Target, a bacterial flavodoxin: MSKIGIYYGSTTGNTQEVAEEIAKKLNVDKSDLHDVAKANSDFSSYSTILFGSSTLGFGDLQDDWEDYIGKVKSADLSGKKVALFGCGDSSSYSDTFCDAVGKIYQTVKDKGCQLIGQVSTEGYTYDSSEALVNGQFVGLLIDNDNESDMTDERISNWVENLKKEI

Starting binder, a 79-residue minibinder: VAISPKFRDDSGRYDLRKVRRRIRHLLRRIALEAAYLAAQRAKARSREGLSPKERAAFRGRLRYYRAYRAELIALLRVL

Backbone model:
Amino acid sequence: MSKIGIYYGSTTGNTQEVAEEIAKKLNVDKSDLHDVAKANSDFSSYSTILFGSSTLGFGDLQDDWEDYIGKVKSADLSGKKVALFGCGDSSSYSDTFCDAVGKIYQTVKDKGCQLIGQVSTEGYTYDSSEALVNGQFVGLLIDNDNESDMTDERISNWVENLKKEI
Amino acid sequence: VAISPKFRDDSGRYDLRKVRRRIRHLLRRIALEAAYLAAQRAKARSREGLSPKERAAFRGRLRYYRAYRAELIALLRVL
Repeated sequence: MSKIGIYYGSTTGNTQEVAEEIAKKLNVDKSDLHDVAKANSDFSSYSTILFGSSTLGFGDLQDDWEDYIGKVKSADLSGKKVALFGCGDSSSYSDTFCDAVGKIYQTVKDKGCQLIGQVSTEGYTYDSSEALVNGQFVGLLIDNDNESDMTDERISNWVENLKKEI
Repeated sequence: VAISPKFRDDSGRYDLRKVRRRIRHLLRRIALEAAYLAAQRAKARSREGLSPKERAAFRGRLRYYRAYRAELIALLRVL
């Protein structure tokens, strides 16, 4: 069985809640759920890694991710499967919707890992997102500010599809 | 405004490094949102006005601006 590590950056708790729900549905122990504010970058015990960040303001990474991203840049991700997730506000910031997820994607895409968990853009309303690559979202995008009624289904469907790729 | 427990260490005391970092981010966000809101207010007064989508974004960004200011005030009391 592949071992999964989940790494999240959250300021208001929104992305932490998403990360905890994903961990529950994937049966990931609390010891493998990491806040990037305190996490190292030793991924050697995981075959699959999930990275999650809220998007702040004008498309920025979450505060703790700004410090952590450099550790990911210098880490060895060869042979790993990587899935991405994040939270954004598609009404207030429709032109930078979940850009932090796209920024993490750009950091990991050339590090020898296999990106998994891409998502259709169907059902989303937004103007622009750095998480949109080749017609798909590079990960799970959650909008609890405008579409909170869809969150449980989006997480559940994503996790069920992700299990097929792990 | 309640301060997130993530800014406390294991002993329950505030981690002032994290608090100061959050304050710097809030100051940047407040300045950027104030500039956006001022520009949109000017557009609202012009002949063009704001579209319904632009009005919704304005209302959302104003809520973030106010929340950032409230959080900043709360965090400054920790220092």

The site on the target is strongly acidic. A helix presents Asp63, Asp64, Glu66 and Asp67, while loops supply Asp60, Asp89, Asp95 and other carboxylates, along with Leu56 and the aromatic Phe58 and Tyr93. The binder meets it with two helices and an N-terminal loop.

All structures and effects here come from a prediction model, so real binding may differ. Each round changes the binder and is compared with the parent sequence, the best design up to that point.

What does p.Leu32Trp do in the binder's first helix? It is predicted to boost binding. Leucine and tryptophan both rest against the target's Phe58, although binder Arg61 now loses touch with that ring. The broader aromatic side chain may cover Phe58 better in this setting. Trp32 enters the parent sequence.

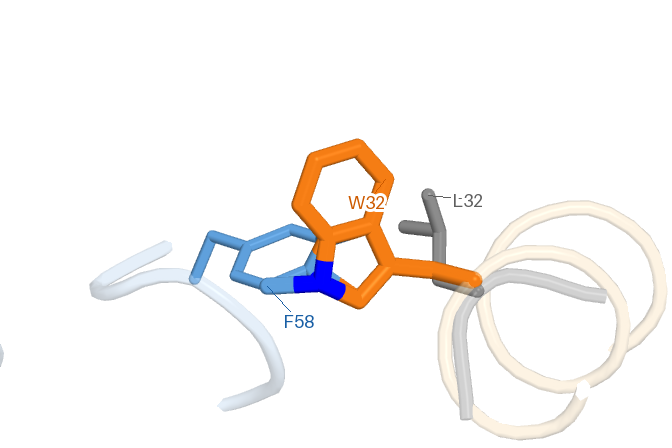
Binder p.Leu32Trp beside target Phe58, with the old side chain gray, the new one orange and target residues blue. These views use one predicted model apiece and draw its polar contacts as dashes; the text follows the consensus of the predictions, so the two can differ.

How does p.Glu33Asn fare, one residue along? Predicted affinity falls sharply. Glu33 lies against the target's Tyr93 and hydrogen-bonds to it, whereas the variant cannot be placed reliably on the target. The shorter amide might struggle to reach Tyr93 in this background, but there are no dependable contacts to check. Glu33 stays.

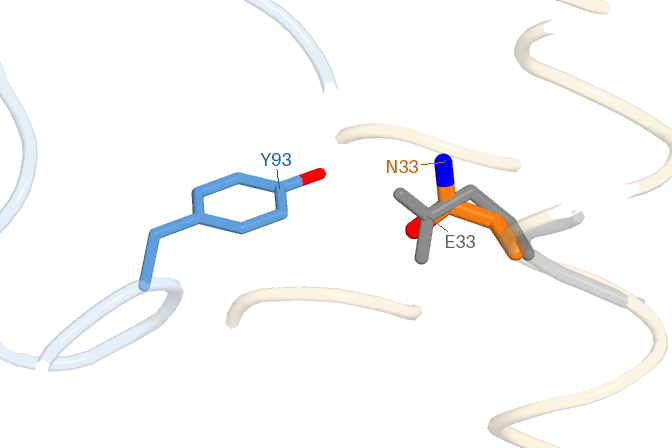
Binder p.Glu33Asn near target Tyr93, overlaid on the parent's pose.

What follows from p.Tyr68Phe, in the second helix? The predicted effect is essentially neutral. Tyr68 only grazes the target's Gly57 and Tyr93, and phenylalanine makes no lasting contact, so the hydroxyl seems to add little. The parent sequence is unchanged.

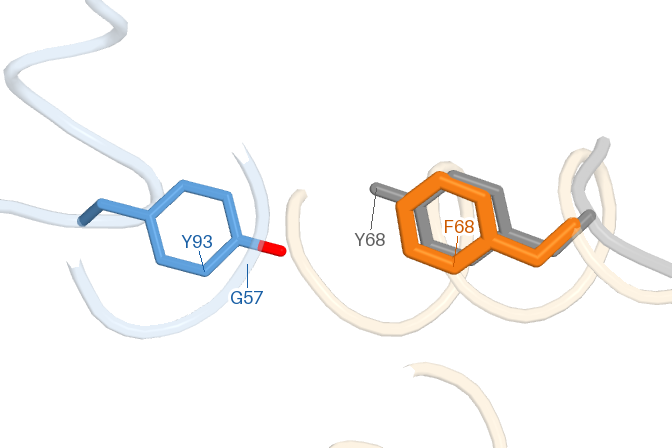
Binder p.Tyr68Phe with target Gly57 and Tyr93.

And p.Tyr64Arg, a turn earlier in that helix? It is strongly disfavored by the calculation. Tyr64 hydrogen-bonds to the target's Asp89 and fits against Asp89, Ser92 and Tyr93. Arginine forms salt bridges with Asp89 and Asp145 but leaves Ser92. Even on an acidic surface, added charge apparently cannot replace a well-seated ring, and Tyr64 remains.

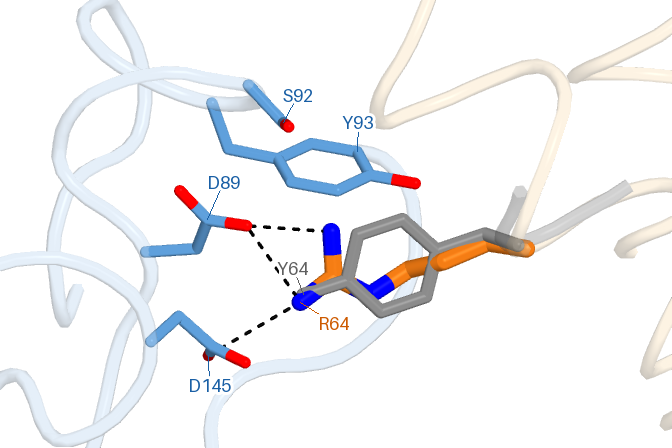
Binder p.Tyr64Arg among target Asp89, Ser92, Tyr93 and Asp145.

What happens with p.Arg21Tyr + p.Glu33Asp + p.Ala57Leu? The set is expected to reduce affinity greatly, and its placement is uncertain. It removes the salt bridges from Arg21 to the target's Asp64 and Asp67, shortens the partner of target Tyr93, and adds bulk in the second helix near target Ser91 and Ser92. Any of these could be responsible, and none is kept.

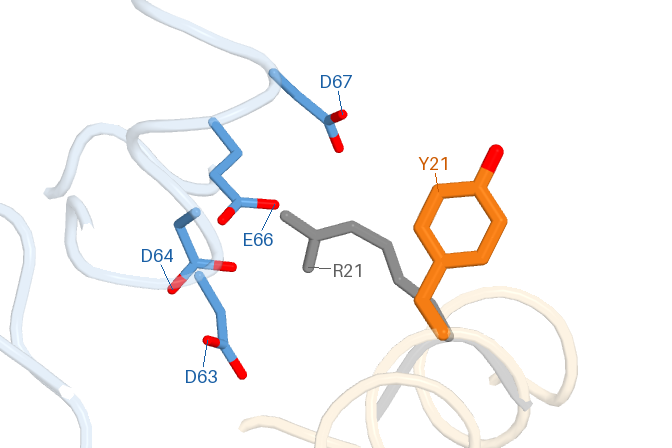
Binder p.Arg21Tyr facing target Asp63, Asp64, Glu66 and Asp67, overlaid on the parent's pose.

How does the first helix take p.Arg29Trp? Predicted affinity rises. In the parent, Arg29 touches the target's Leu56 and pairs with Asp63. Tryptophan gives up that salt bridge, spreads across Leu56, Gly57 and Phe58, and hydrogen-bonds to Asp60. A flat ring with an NH donor plausibly suits this border between nonpolar and acidic surface. Trp29 is carried forward.

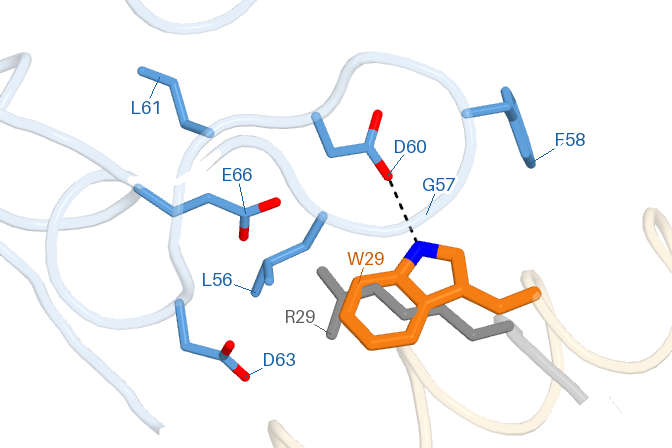
Binder p.Arg29Trp with target Leu56, Gly57, Phe58, Asp60 and Asp63.

What about p.Arg22Leu, earlier in the same helix? The predicted effect is strongly negative. Arg22 forms a salt bridge with the target's Asp63, while leucine finds no stable partner. Binder Arg21 picks up Asp63 but lets go of Asp64, suggesting that one arginine cannot do the work of both. Arg22 is retained.

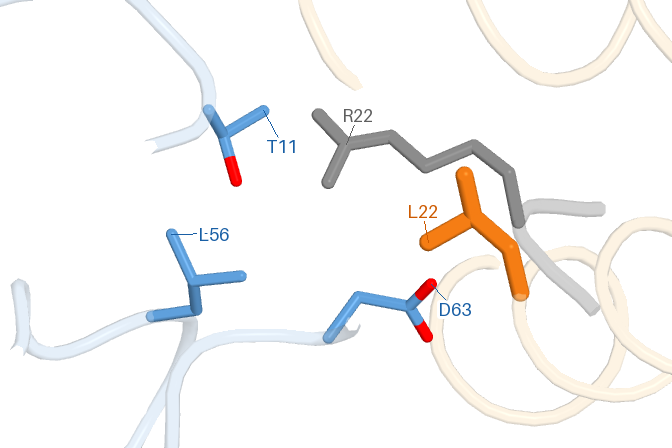
Binder p.Arg22Leu with target Thr11, Leu56 and Asp63.

Where does p.His25Asn lead? The calculation favors it. Both side chains hydrogen-bond to the target's Glu66, so the difference may lie with their neighbors: binder Arg24 gains a salt bridge to Glu66, and Arg21 and Arg22 settle against Glu66 and Asp63, respectively. The smaller amide perhaps lets the first helix sit closer. Asn25 joins the parent sequence.

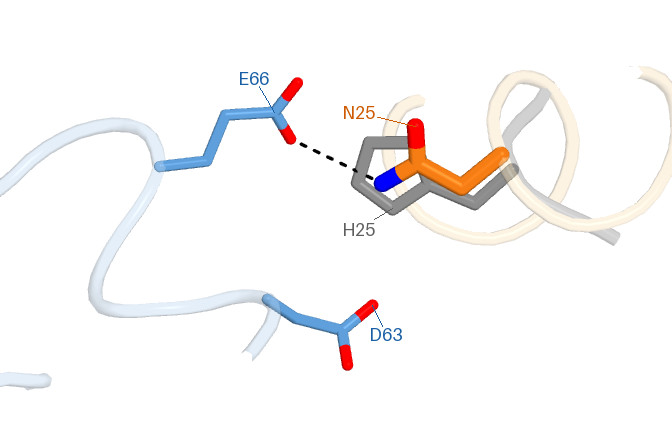
Binder p.His25Asn beside target Asp63 and Glu66.

What is the effect of the reversion p.Trp32Leu? Predicted affinity hardly moves. Leucine still meets the target's Phe58, and binder Glu33 and Arg61 gain contact with that ring as Trp29 loses it. The earlier advantage of Trp32 thus seems to depend on its surroundings. The parent keeps it for now.

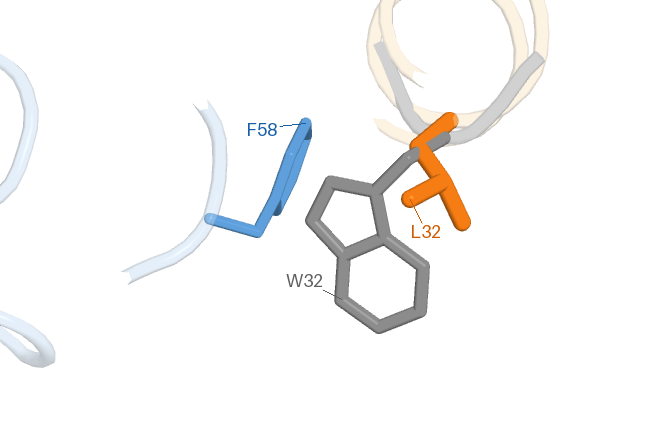
Binder p.Trp32Leu against target Phe58.

What comes of p.Arg17Tyr + p.Trp32Leu + p.Glu33Asn, all in the first helix? Together they are expected to enhance affinity. Tyr17 replaces a salt bridge to the target's Asp67 with a hydrogen bond and close packing. Leu32 stays on target Phe58, and Asn33 preserves the hydrogen bond to Tyr93 while its packing shifts from Tyr93 to Phe58. Binder Arg61 also gains Phe58 and a salt bridge to Asp95.

The reversion alone was neutral, and Asn33 was strongly disfavored in an earlier parent, so context appears to matter and no single change can take the credit. All three are adopted.

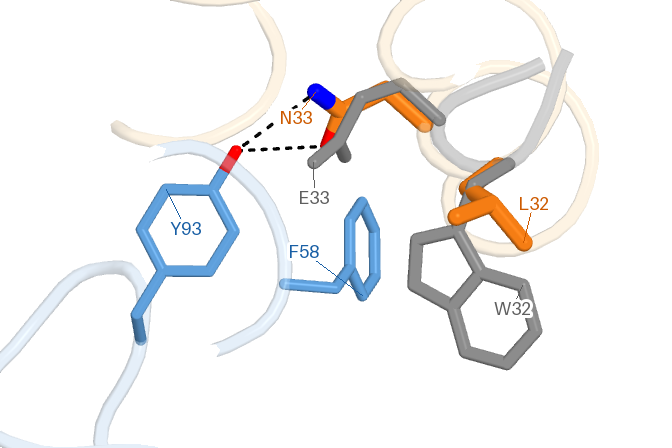
Binder p.Glu33Asn and p.Trp32Leu with target Phe58 and Tyr93.

How does the second helix respond to p.Lys53Arg + p.Arg61Tyr + p.Val78Ser? The combination is predicted to diminish binding markedly. Position 53 keeps its salt bridge to the target's Asp127, and position 78 has no regular target contact either way. Tyr61 still lies against target Phe58 and Tyr93, but loses the hydrogen bond to the Ser92 backbone and trades the Asp95 salt bridge for a hydrogen bond. That makes it the likeliest cause, though it is not tested alone. The set is dropped.

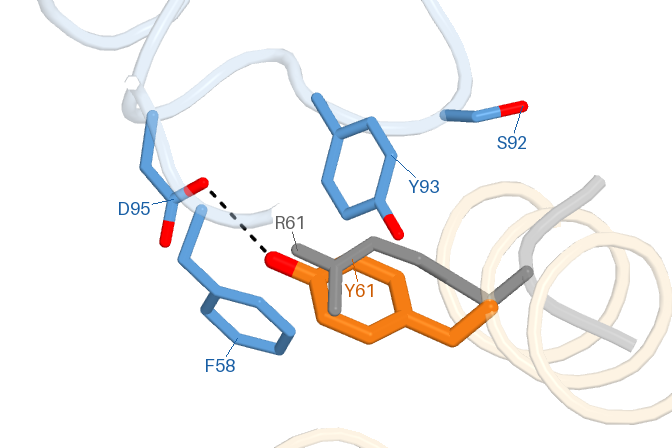
Binder p.Arg61Tyr among target Phe58, Ser92, Tyr93 and Asp95.

What does p.Arg21Asn do opposite the acidic helix? Predicted affinity falls steeply. Arg21 bridges the target's Asp64 and Asp67, hydrogen-bonds to the Asp63 backbone and leans on Asp63 and Glu66. Asparagine manages only a hydrogen bond to Glu66, and binder Arg24 loses its salt bridge there. Length and positive charge both appear to matter, so Arg21 stays.

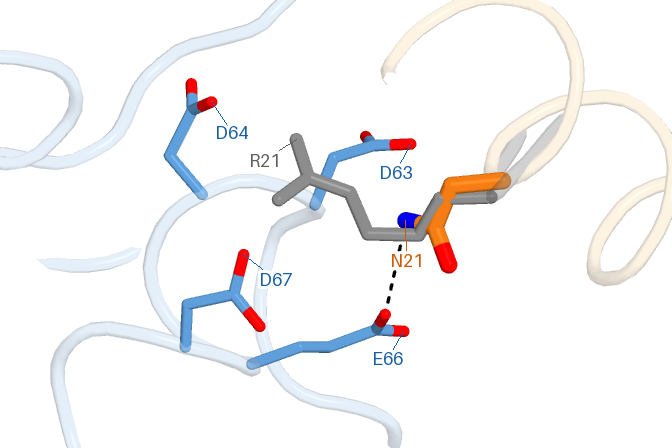
Binder p.Arg21Asn facing target Asp63, Asp64, Glu66 and Asp67.

And p.Arg21Met + p.Arg28Val + p.Gly60Thr? The calculation heavily disfavors them and finds no trustworthy binding arrangement. Methionine is long but lacks the charge of Arg21, valine cannot replace the salt bridge from Arg28 to the target's Asp60, and threonine adds a side chain near target Ser92. Lost charge pairing is a reasonable explanation, but the changes cannot be separated. The parent sequence stands.

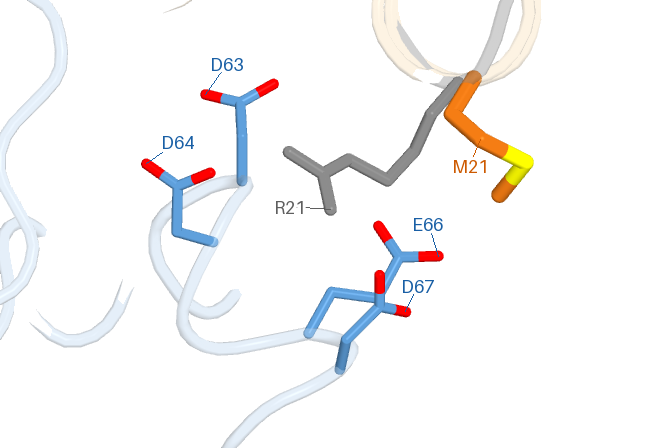
Binder p.Arg21Met near target Asp63, Asp64, Glu66 and Asp67, overlaid on the parent's pose.

What results from p.Arg22Trp + p.Asn25Phe + p.Arg28His? A large reduction in affinity is expected, again with no dependable placement. In the parent, these first-helix residues engage the target's Asp63, Glu66 and Asp60, respectively. Bulky, largely uncharged rings probably suit those carboxylates poorly, though their individual effects are unknown. None is carried forward.

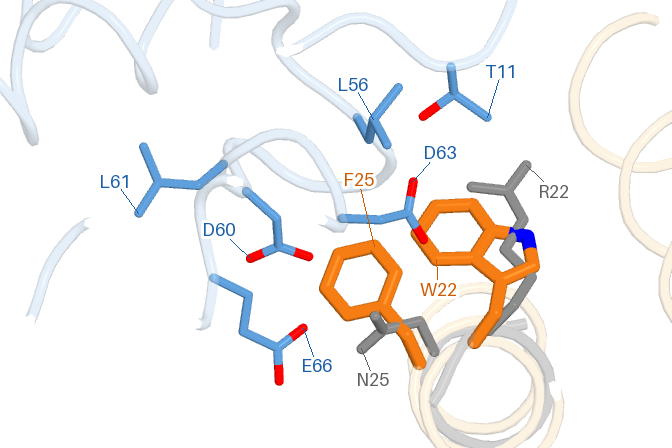
Binder p.Arg22Trp and p.Asn25Phe near target Asp60, Asp63 and Glu66, overlaid on the parent's pose.

How does p.Leu32Phe compare? Predicted binding is about the same. Phenylalanine takes over the contact with the target's Phe58, while binder Arg61 loses its own, so the two effects may cancel. Leu32 remains.

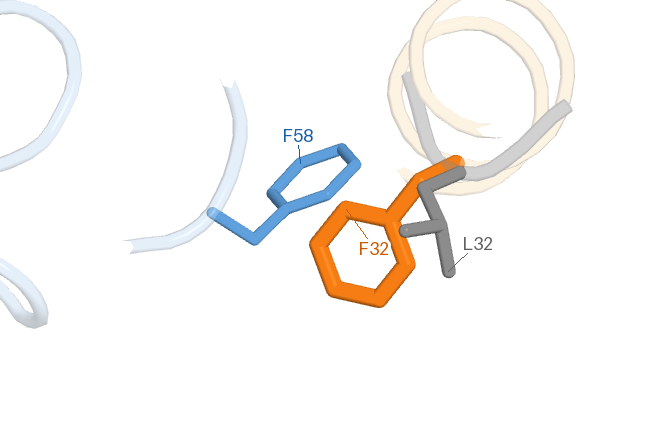
Binder p.Leu32Phe against target Phe58.

What about p.Ser4Ala + p.Leu32Asn + p.Ala56Val? The calculation shows no clear preference. In the N-terminal loop, Ala4 loses the hydrogen bond that serine makes to the target's Thr11 backbone. Asn32 still touches target Phe58, although binder Asn33 no longer does, and Val56, like alanine, only brushes target Ser91. These positions seem tolerant, unless opposing effects offset each other. The parent sequence is kept.

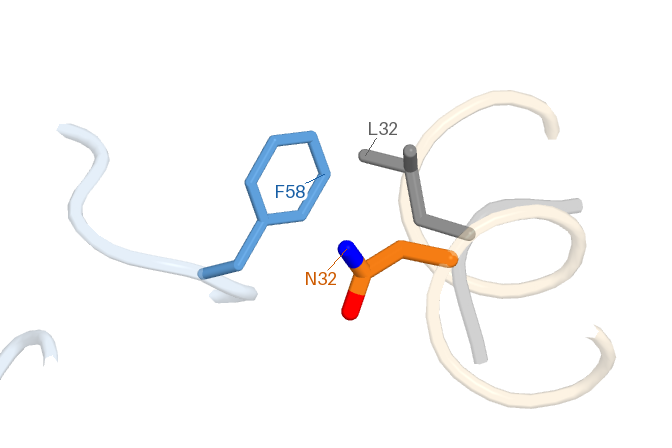
Binder p.Leu32Asn beside target Phe58.

The best design overall carries p.Arg17Tyr + p.His25Asn + p.Arg29Trp + p.Glu33Asn, with position 32 back at leucine. It is predicted to bind far better than the starting binder, and its interface is modelled with confidence.

Final binder: VAISPKFRDDSGRYDLYKVRRRIRNLLRWIALNAAYLAAQRAKARSREGLSPKERAAFRGRLRYYRAYRAELIALLRVL

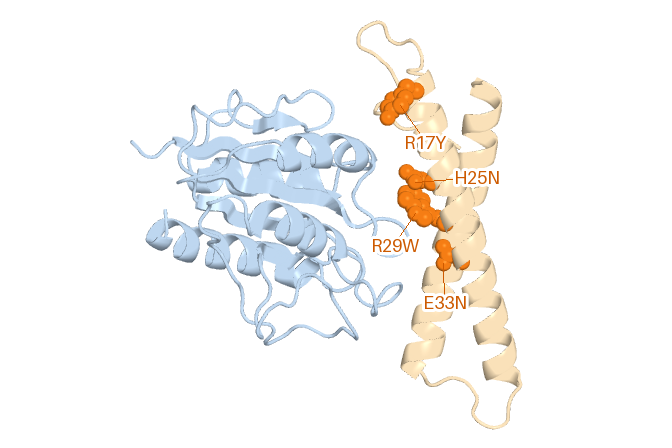
The whole final complex, with the target pale blue, the binder pale orange and side chains that differ from the start as orange spheres.

Against this target, the predictions favor long, positive side chains facing the acidic helix, above all binder Arg21 and Arg22, with a compact hydrogen-bonding Asn25 beside them. Binder Arg28 and Arg61 pair with target Asp60 and Asp95 and look worth keeping, though they were changed only in combinations. Aromatic rings are favored where they can both pack and hydrogen-bond: binder Trp29 at target Leu56, Gly57 and Asp60, and binder Tyr64 at target Asp89, Ser92 and Tyr93.

Binder position 32 accepts varied side chains against target Phe58, while Tyr17 and Asn33 are supported only together, alongside Leu32. The predictions argue against neutralizing binder positions 21 and 22, shortening position 33 without regard to its neighbors, or trading a well-fitted ring for arginine just because the target is acidic.